# A nanobody against a bacterial carrier domain

The starting design is a 126-residue nanobody whose three binding loops sit against helices and adjoining loops of a bacterial carrier domain-containing protein.

Target sequence: MSTLEHIKALLDSALGLNGRAQHFDRSTPLLGGVPELDSMAVVSLINEMEEQFDIVIDDDDVSAETFETVGALVDFVEHKNGA

Starting design: EVQLVESGGGLVQPGGSLRLSCAASGFTSISSSFIHWVRRAPGKGEELVARILVFAGITYYADSVKGRFTISADISKNTAYLQMNSLRVEDTAVYYCARQDIRRLVGPFDLGGAHWGQGTLVTVSS

Co-folded model of the target and the binder:
Amino acid sequence: MSTLEHIKALLDSALGLNGRAQHFDRSTPLLGGVPELDSMAVVSLINEMEEQFDIVIDDDDVSAETFETVGALVDFVEHKNGA
Amino acid sequence: EVQLVESGGGLVQPGGSLRLSCAASGFTSISSSFIHWVRRAPGKGEELVARILVFAGITYYADSVKGRFTISADISKNTAYLQMNSLRVEDTAVYYCARQDIRRLVGPFDLGGAHWGQGTLVTVSS
């Protein structure tokens, strides 16, 4: 399963979207675009990404750009996994 | 160590406006923080007035202040603000700024692990 598909599944579960994230793509806006993404949701999403991708996310790692689109979130996770 | 300094309190007539500032000093940006404004009126408990997740711009307001108060932040100045318009006698309180790491929020009204300022007095009186 691709990082994009993992992120879409994570968004469905963390935000309670009931399958709506299946239709997301890299350009899909998150902040300002998905009303379920409130303060608690952002915290939950960060915790879920650390757990599911086995990465460490420091406070300095996140910004508004990190959560701007689905693609930005995918790129962030791939950067943390990767090299 | 994080230090928070509130300012902007004072005496104002009903219907007036004040702008509170919460300047954070130390090594840590407020970007990845919740900033809360909490008030304590004489003889009453604490009330969460407003909160912002700074980097995301996501805000919360108590029903008692919605439409009158606006929380904002300027990351480059490491400072949060509370603009208070249409002030009422009931808004009289000491206003505290609190900074909470993004990971410490376990419930919508839980300020566990927060660092607090010393408070600034707002008096609304004729």

All structures and binding effects here are computed, not measured. Residues are numbered sequentially along each chain, not by an antibody scheme, and every substitution is in the binder.

CDR2 lays Leu53, Phe55, Ala56 and Ile58 on a largely hydrophobic patch that includes the target's Leu31, Val42, Val62 and Phe67. CDR1 contributes Ser32 and Phe34, while CDR3 brings Asp101 and Arg103 to an acidic region around the target's Glu50 and Asp59. This design is the current lead until a variant improves on it.

## The acidic region and the hydrophobic patch

Problem: Asp101 sits near the like-charged target Asp59, while Arg103 forms a salt bridge with target Glu50 and a hydrogen bond to the backbone of target Ile57. How would D101K with R103Y change the interaction?

Solution: It would weaken it, according to the prediction. Lys101 pairs with target Asp59 and Leu53 gains contact with target Ser39, but Tyr103 finds no stable partner. Losing the arginine's bonds may cost more than the new charge pair returns.

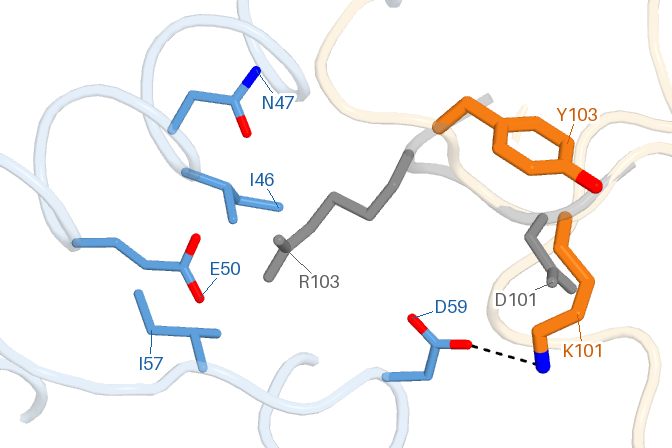
R103Y and D101K near target Glu50, Ile57 and Asp59, with old side chains in gray, new ones in orange and target residues in blue. These views use one predicted model apiece and draw its polar contacts as dashes; the text counts only contacts that most of the models share.

Problem: Phe55 rests against the target's Val62, Ser63 and Phe67. Is F55I likely to strengthen binding?

Solution: No, it is predicted to weaken it greatly, and the variant cannot be placed reliably on the target. Isoleucine is also hydrophobic, so the site probably needs the ring's reach and flat shape.

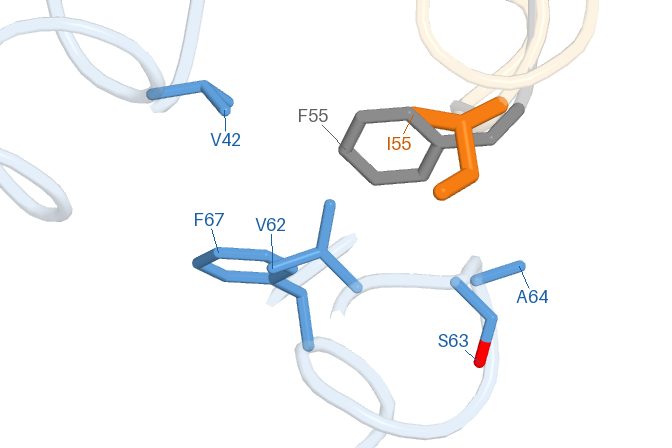
F55I, overlaid on the lead's pose, with target Val62, Ser63 and Phe67.

Problem: Ser32 lies against target Asp59 and hydrogen-bonds to its backbone, and Phe55 covers target Val62 and Phe67. Should S32D with F55T be avoided?

Solution: Yes, predicted binding drops sharply. No dependable complex emerges. Threonine probably leaves the hydrophobic patch underfilled, and Asp32 could be repelled by target Asp59.

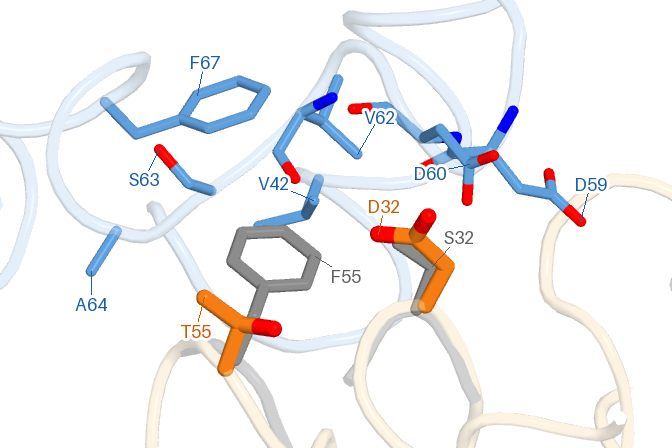
F55T and S32D on the lead's pose, with target Asp59, Val62 and Phe67.

Problem: Ile58 contacts the target's Leu31, Asp38 and Ser39, and Arg103 holds target Glu50 and Ile57. Should I58R with R103L go into the affinity-maturation round?

Solution: No; the pair severely undermines modelled binding, leaving the nanobody's position uncertain. It puts a charge beside a target leucine and removes one from the acidic region, and either could be responsible.

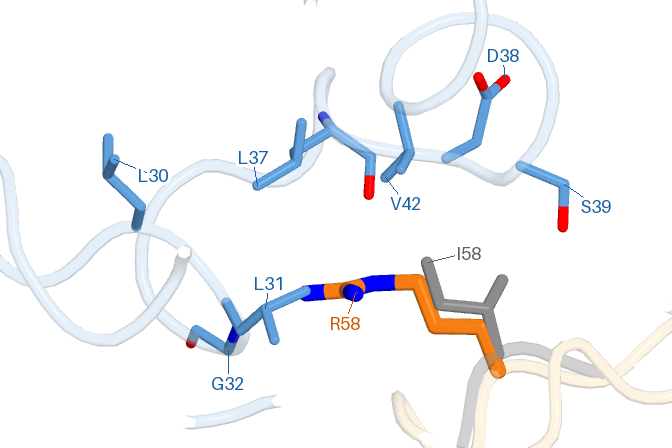
I58R superimposed on the lead's pose, beside target Leu31, Asp38 and Ser39.

Problem: Leu53 sits on target Val42, while Ile102 only grazes the target's Val42, Val43, Ile46 and Asp59. Does the nanobody bind better with L53W and I102M?

Solution: No, it is predicted to bind far worse, with no trustworthy binding mode. Tryptophan may be too bulky for the leucine's space, though the methionine's share is unknown.

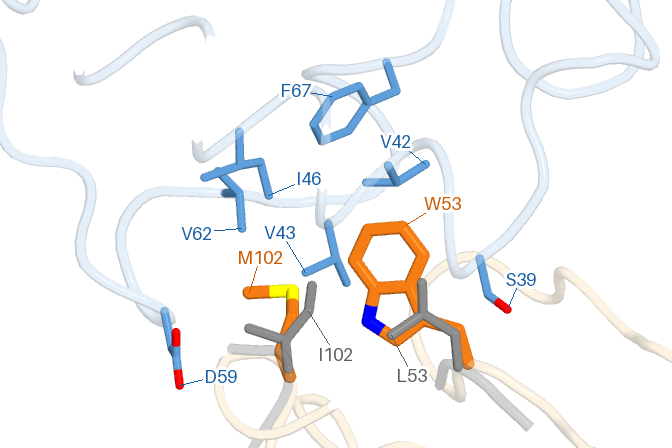
I102M and L53W with target Val42, Val43 and Ile46.

Problem: L53Y alone replaces the leucine on target Val42. How would it change the interaction?

Solution: It would greatly weaken predicted binding. The variant has no clear placement, but a plausible inference is that a rigid ring with a polar tip fits poorly where a compact aliphatic side chain sits.

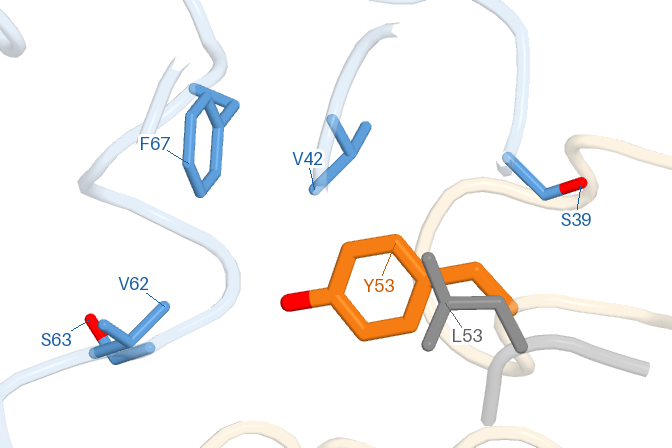
L53Y with target Ser39, Val42 and Phe67.

Problem: Ser32 bonds to the backbone of target Asp59, and Ala56 touches target Leu31. Is S32G with A56R likely to strengthen binding?

Solution: No, much weaker binding is expected, and the modelled complex is unreliable. Arginine may be too large and polar beside target Leu31, while glycine gives up the serine's hydroxyl.

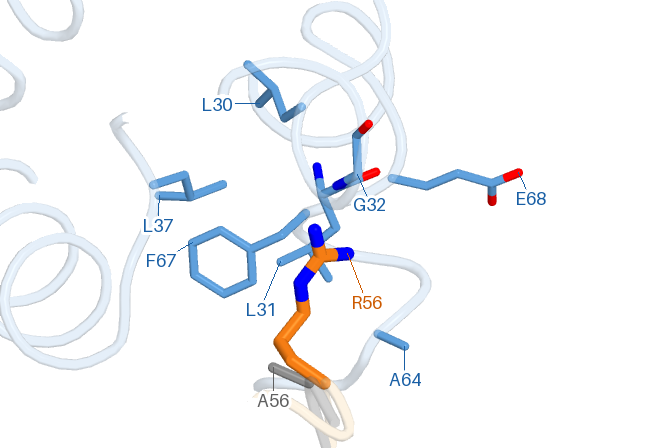
A56R laid onto the lead's pose, near target Leu31, Phe67 and Glu68.

Problem: Ser32 meets target Asp59, and Pro108 lightly brushes target Met40. Should S32G with P108A be avoided?

Solution: Not necessarily; the pair is predicted to be neutral, and the current lead stays. Gly32 only skims target Asp59, and Ala108 still brushes target Met40. New contacts may compensate: Leu53 meets target Ser39, Phe109 meets target Met40, and Phe55 forms a backbone-to-backbone hydrogen bond with target Ala64. Tolerance of glycine here suggests that A56R is the main trouble in the previous variant.

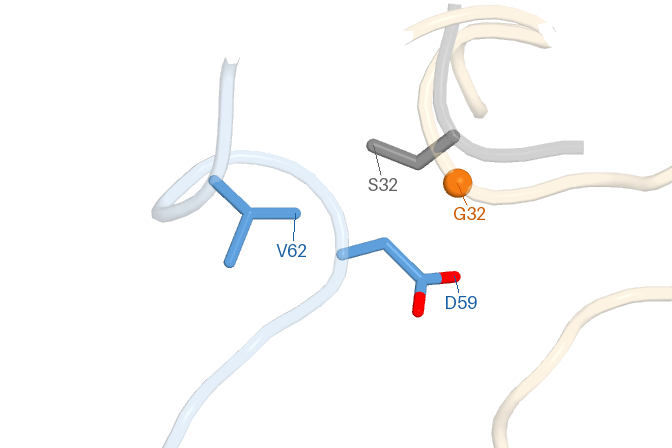
S32G with target Asp59 and Val62.

Problem: Ile102 makes only light contact with the target's Val42, Val43, Ile46 and Asp59. Should I102N go into the affinity-maturation round?

Solution: No; computed binding falls steeply, and no convincing arrangement is found. Asparagine would probably shed water beside mostly nonpolar residues without gaining enough hydrogen bonds in return. Even a light contact can matter.

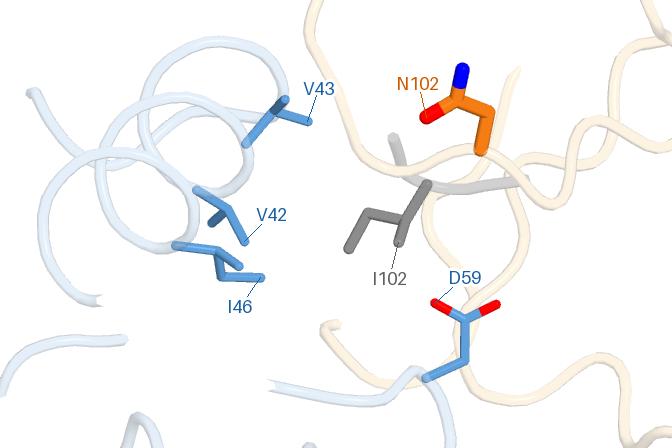
I102N on the lead's pose, with target Val42, Val43, Ile46 and Asp59.

Problem: Ser32 contacts target Asp59, and Phe55 lies on target Val62, Ser63 and Phe67. Does the nanobody bind better with S32M and F55G?

Solution: No, far worse in the prediction, with no settled position on the target. Glycine removes the ring entirely, which is probably damaging enough given F55I, although methionine may add crowding.

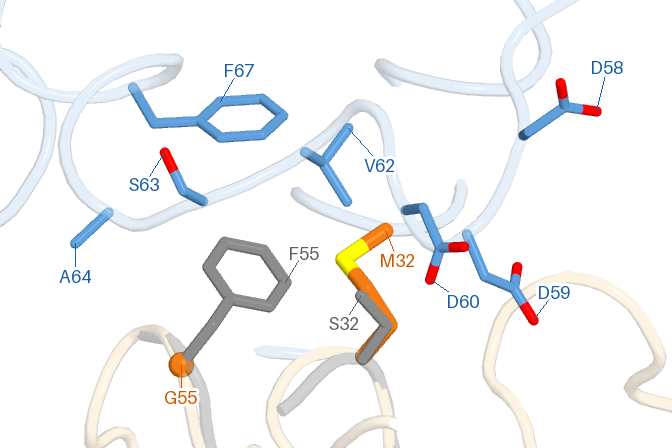
F55G and S32M overlaid on the lead's pose, with target Asp59, Val62 and Phe67.

Problem: Phe55 meets target Val62 and Phe67, while Arg103 pairs with target Glu50. How would F55H with R103W change the interaction?

Solution: It would weaken the modelled interaction drastically, leaving the geometry unresolved. Histidine keeps a ring but is smaller and more polar, and tryptophan cannot form a salt bridge, so both may contribute.

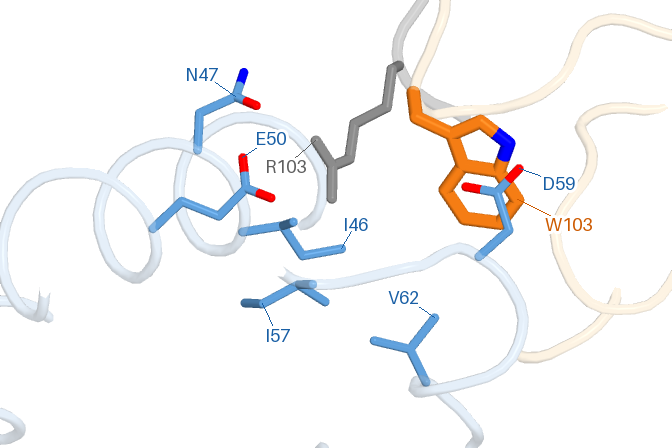
R103W on the lead's pose, near target Glu50, Ile57 and Asp59.

Problem: Ile58 lies against target Leu31, Asp38 and Ser39, and Arg103 bonds to target Glu50 and Ile57. Is I58K with R103W likely to strengthen binding?

Solution: No, a large loss is predicted, and the nanobody finds no reliable orientation. As with I58R and R103L, any attraction to target Asp38 apparently fails to make up for the combined changes.

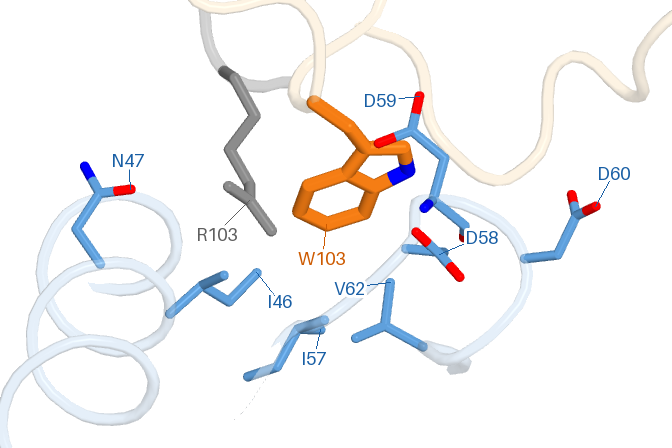
R103W superimposed on the lead's pose, with target Ile46, Ile57 and Asp59.

## Around the target's Leu31 and Ser39

Problem: Ile58 touches the target's Leu31, Asp38 and Ser39, while Val106 just reaches target Met40. Should I58F with V106S be avoided?

Solution: No, the pair boosts predicted binding, and this variant becomes the current lead. Phe58 keeps the isoleucine's partners and adds target Leu37, while Ser106 makes no lasting contact. In CDR1, Ser31 gains a hydrogen bond to the backbone of target Val62, and Ser32 gains contact with that valine and a hydrogen bond to target Asp59. The larger ring plausibly covers the target's loop better, though this variant does not separate the two substitutions.

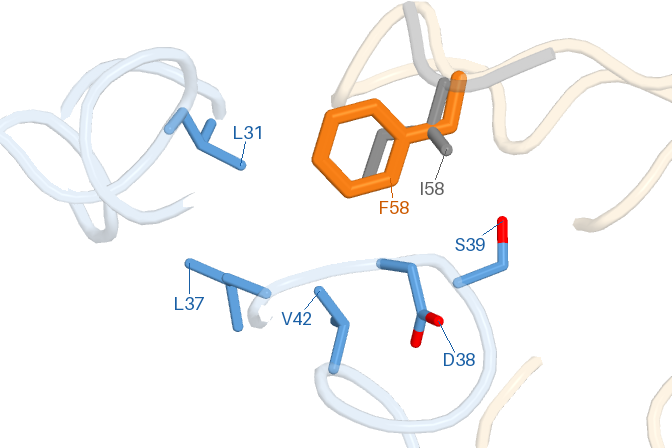
I58F with target Leu31, Leu37, Asp38 and Ser39.

Problem: In the current lead, Leu53 contacts target Ser39 and Val42, and Ala56 contacts target Leu31. Should L53N with A56W go into the affinity-maturation round?

Solution: No; it is expected to undermine binding badly, and no credible complex is modelled. Asparagine may weaken a nonpolar contact, while tryptophan may overfill the alanine's space.

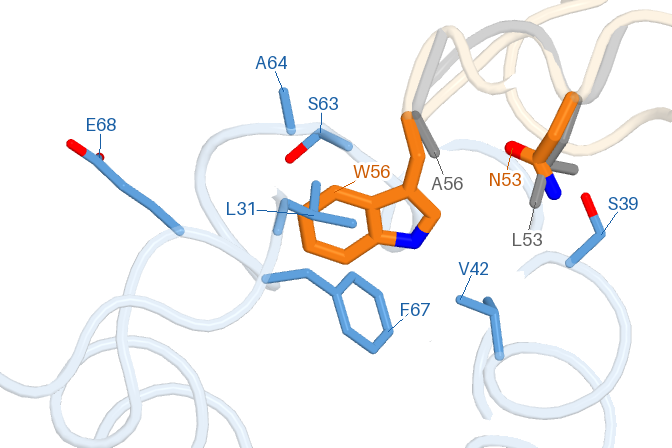
A56W and L53N laid onto the lead's pose, with target Leu31, Ser39 and Val42.

Problem: Thr28 grazes target Asp59, and Phe58 spans target Leu31, Leu37, Asp38 and Ser39. Does the nanobody bind better with T28G and F58I?

Solution: No, it is predicted to bind worse. Gly28 has no regular partner, Ile58 reaches only target Leu31 and Asp38, and the recently gained contacts of Ser31 and Ser32 disappear. Ser106 is still present, which points to Phe58 as the source of the earlier gain, although T28G clouds the comparison.

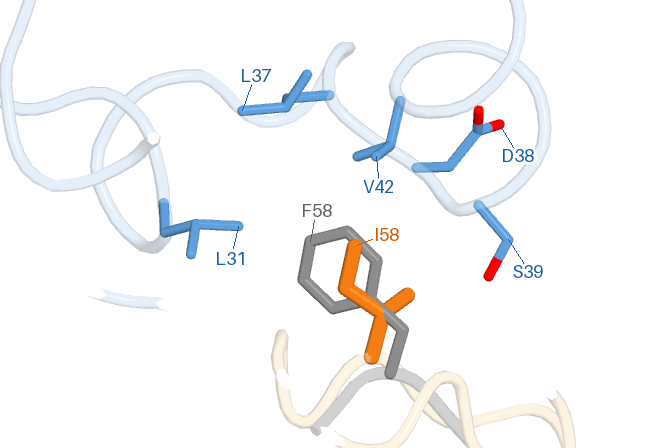
F58I with target Leu31, Leu37, Asp38 and Ser39.

## CDR3 and the neighbouring contacts

Problem: Phe34 rests on target Ser39 and Val43. Arg103 still bonds to the backbone of target Ile57, but now lies against target Asp59 and forms its salt bridge there. How would F34I with R103S change the interaction?

Solution: It would sharply weaken computed binding, with no well-defined complex remaining. Serine lacks arginine's charge and length, and isoleucine covers less surface than phenylalanine, so either loss could explain the result.

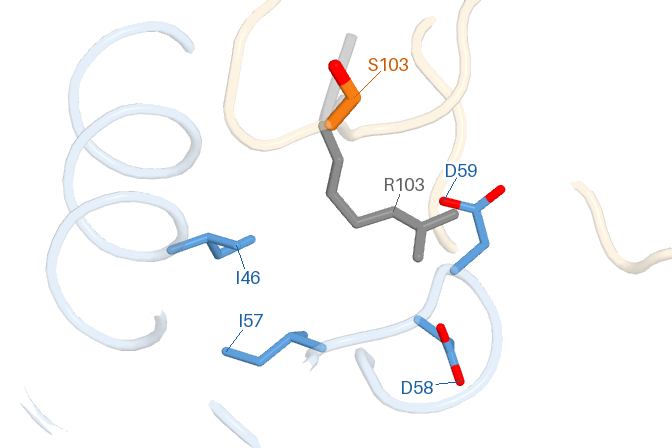
R103S with target Ile46, Ile57, Asp58 and Asp59.

Problem: Leu105 now only skims target Val43, and Gly112 has no consistent contact with the target. Is L105A with G112D likely to strengthen binding?

Solution: Yes, stronger binding is predicted, and both substitutions join the current lead. Ala105 still skims target Val43, and Asp112 finds no steady partner. Pro108 settles against target Ser39, while Ser32 loses a hydrogen bond to target Asp59 and Ala56 loses contact with target Leu31. These contacts do not explain the gain.

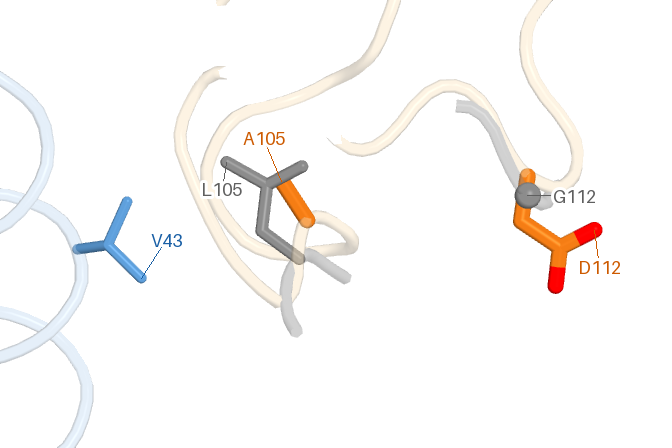
L105A and G112D with target Val43.

## CDR2 and the target's Ser39

Problem: Arg51 makes a hydrogen bond to target Ser39. Should R51L be avoided?

Solution: No, it boosts modelled binding and is carried into the current lead. Leu51 has no persistent target contact, so new packing on the target is not an evident reason. Holding a charged arginine near the interface may cost more than its hydrogen bond repays.

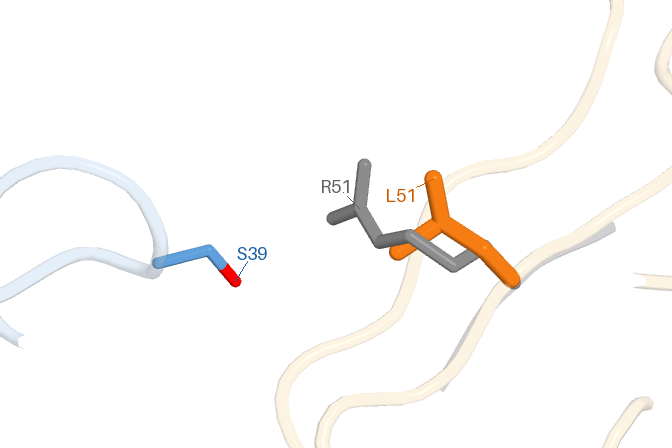
R51L with target Ser39.

Problem: Phe58 still covers the target's Leu31, Leu37, Asp38 and Ser39. Should F58I alone go into the affinity-maturation round?

Solution: No; it lowers predicted binding, so Phe58 stays. Ile58 keeps target Asp38 and Ser39 but loses both leucines, although Ala56 regains target Leu31. This single substitution isolates the value of the ring, which probably lies in reaching those leucines.

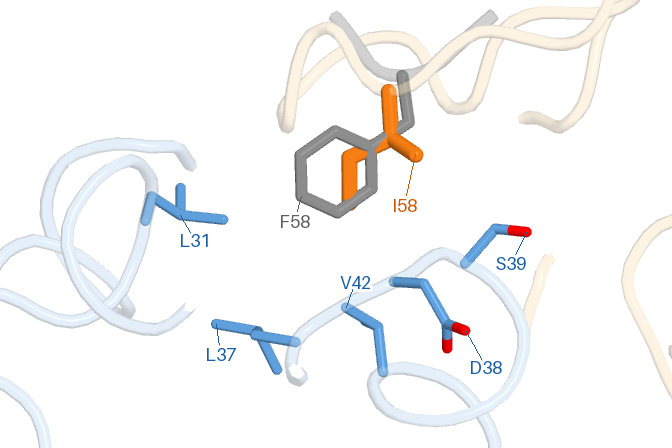
F58I beside target Leu31, Leu37, Ser39 and Val42.

## What the target wants from a binder

The best design overall carries R51L, I58F, L105A, V106S and G112D. It is predicted to bind far better than the starting design, with moderate confidence in the modelled interface.

Final design: EVQLVESGGGLVQPGGSLRLSCAASGFTSISSSFIHWVRRAPGKGEELVALILVFAGFTYYADSVKGRFTISADISKNTAYLQMNSLRVEDTAVYYCARQDIRRASGPFDLDGAHWGQGTLVTVSS

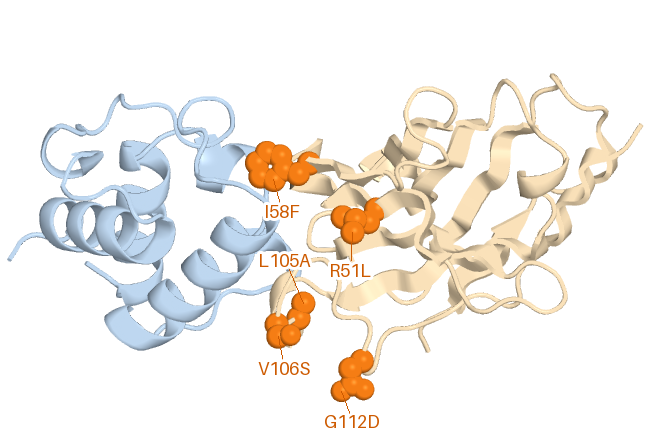
The whole final complex, with the target in pale blue, the binder in pale orange and side chains that differ from the start as orange spheres.

The predictions favor a hydrophobic centre with closely matched shapes. Phe55 covers the target's Leu31, Val42, Val62, Ser63 and Phe67, and Phe58 covers its Leu31, Leu37, Asp38 and Ser39. Isoleucine does worse at both positions. Beside these rings, aliphatic side chains are favored: Leu53 on target Val42, and Ile102 on target Val42, Val43 and Ile46. Phe34 and Pro108 add packing around target Ser39, though neither is tested alone and alanine appears tolerated at 108 in the starting design.

Polar contacts complete the interface. Ser31 bonds to the backbone of target Val62, and Arg103 reaches target Asp59 and the backbone of target Ile57. Every variant lacking this arginine fares worse, so keeping it is prudent, although each also carries another substitution.

The predictions disfavor losing either CDR2 phenylalanine, placing a bulky ring at binder position 53, or putting polar asparagine at 102. Less certainly, they disfavor large residues at 56 and positive charges at 58. They also prefer leucine to arginine at 51, so a hydrogen bond to this target is not always worth keeping.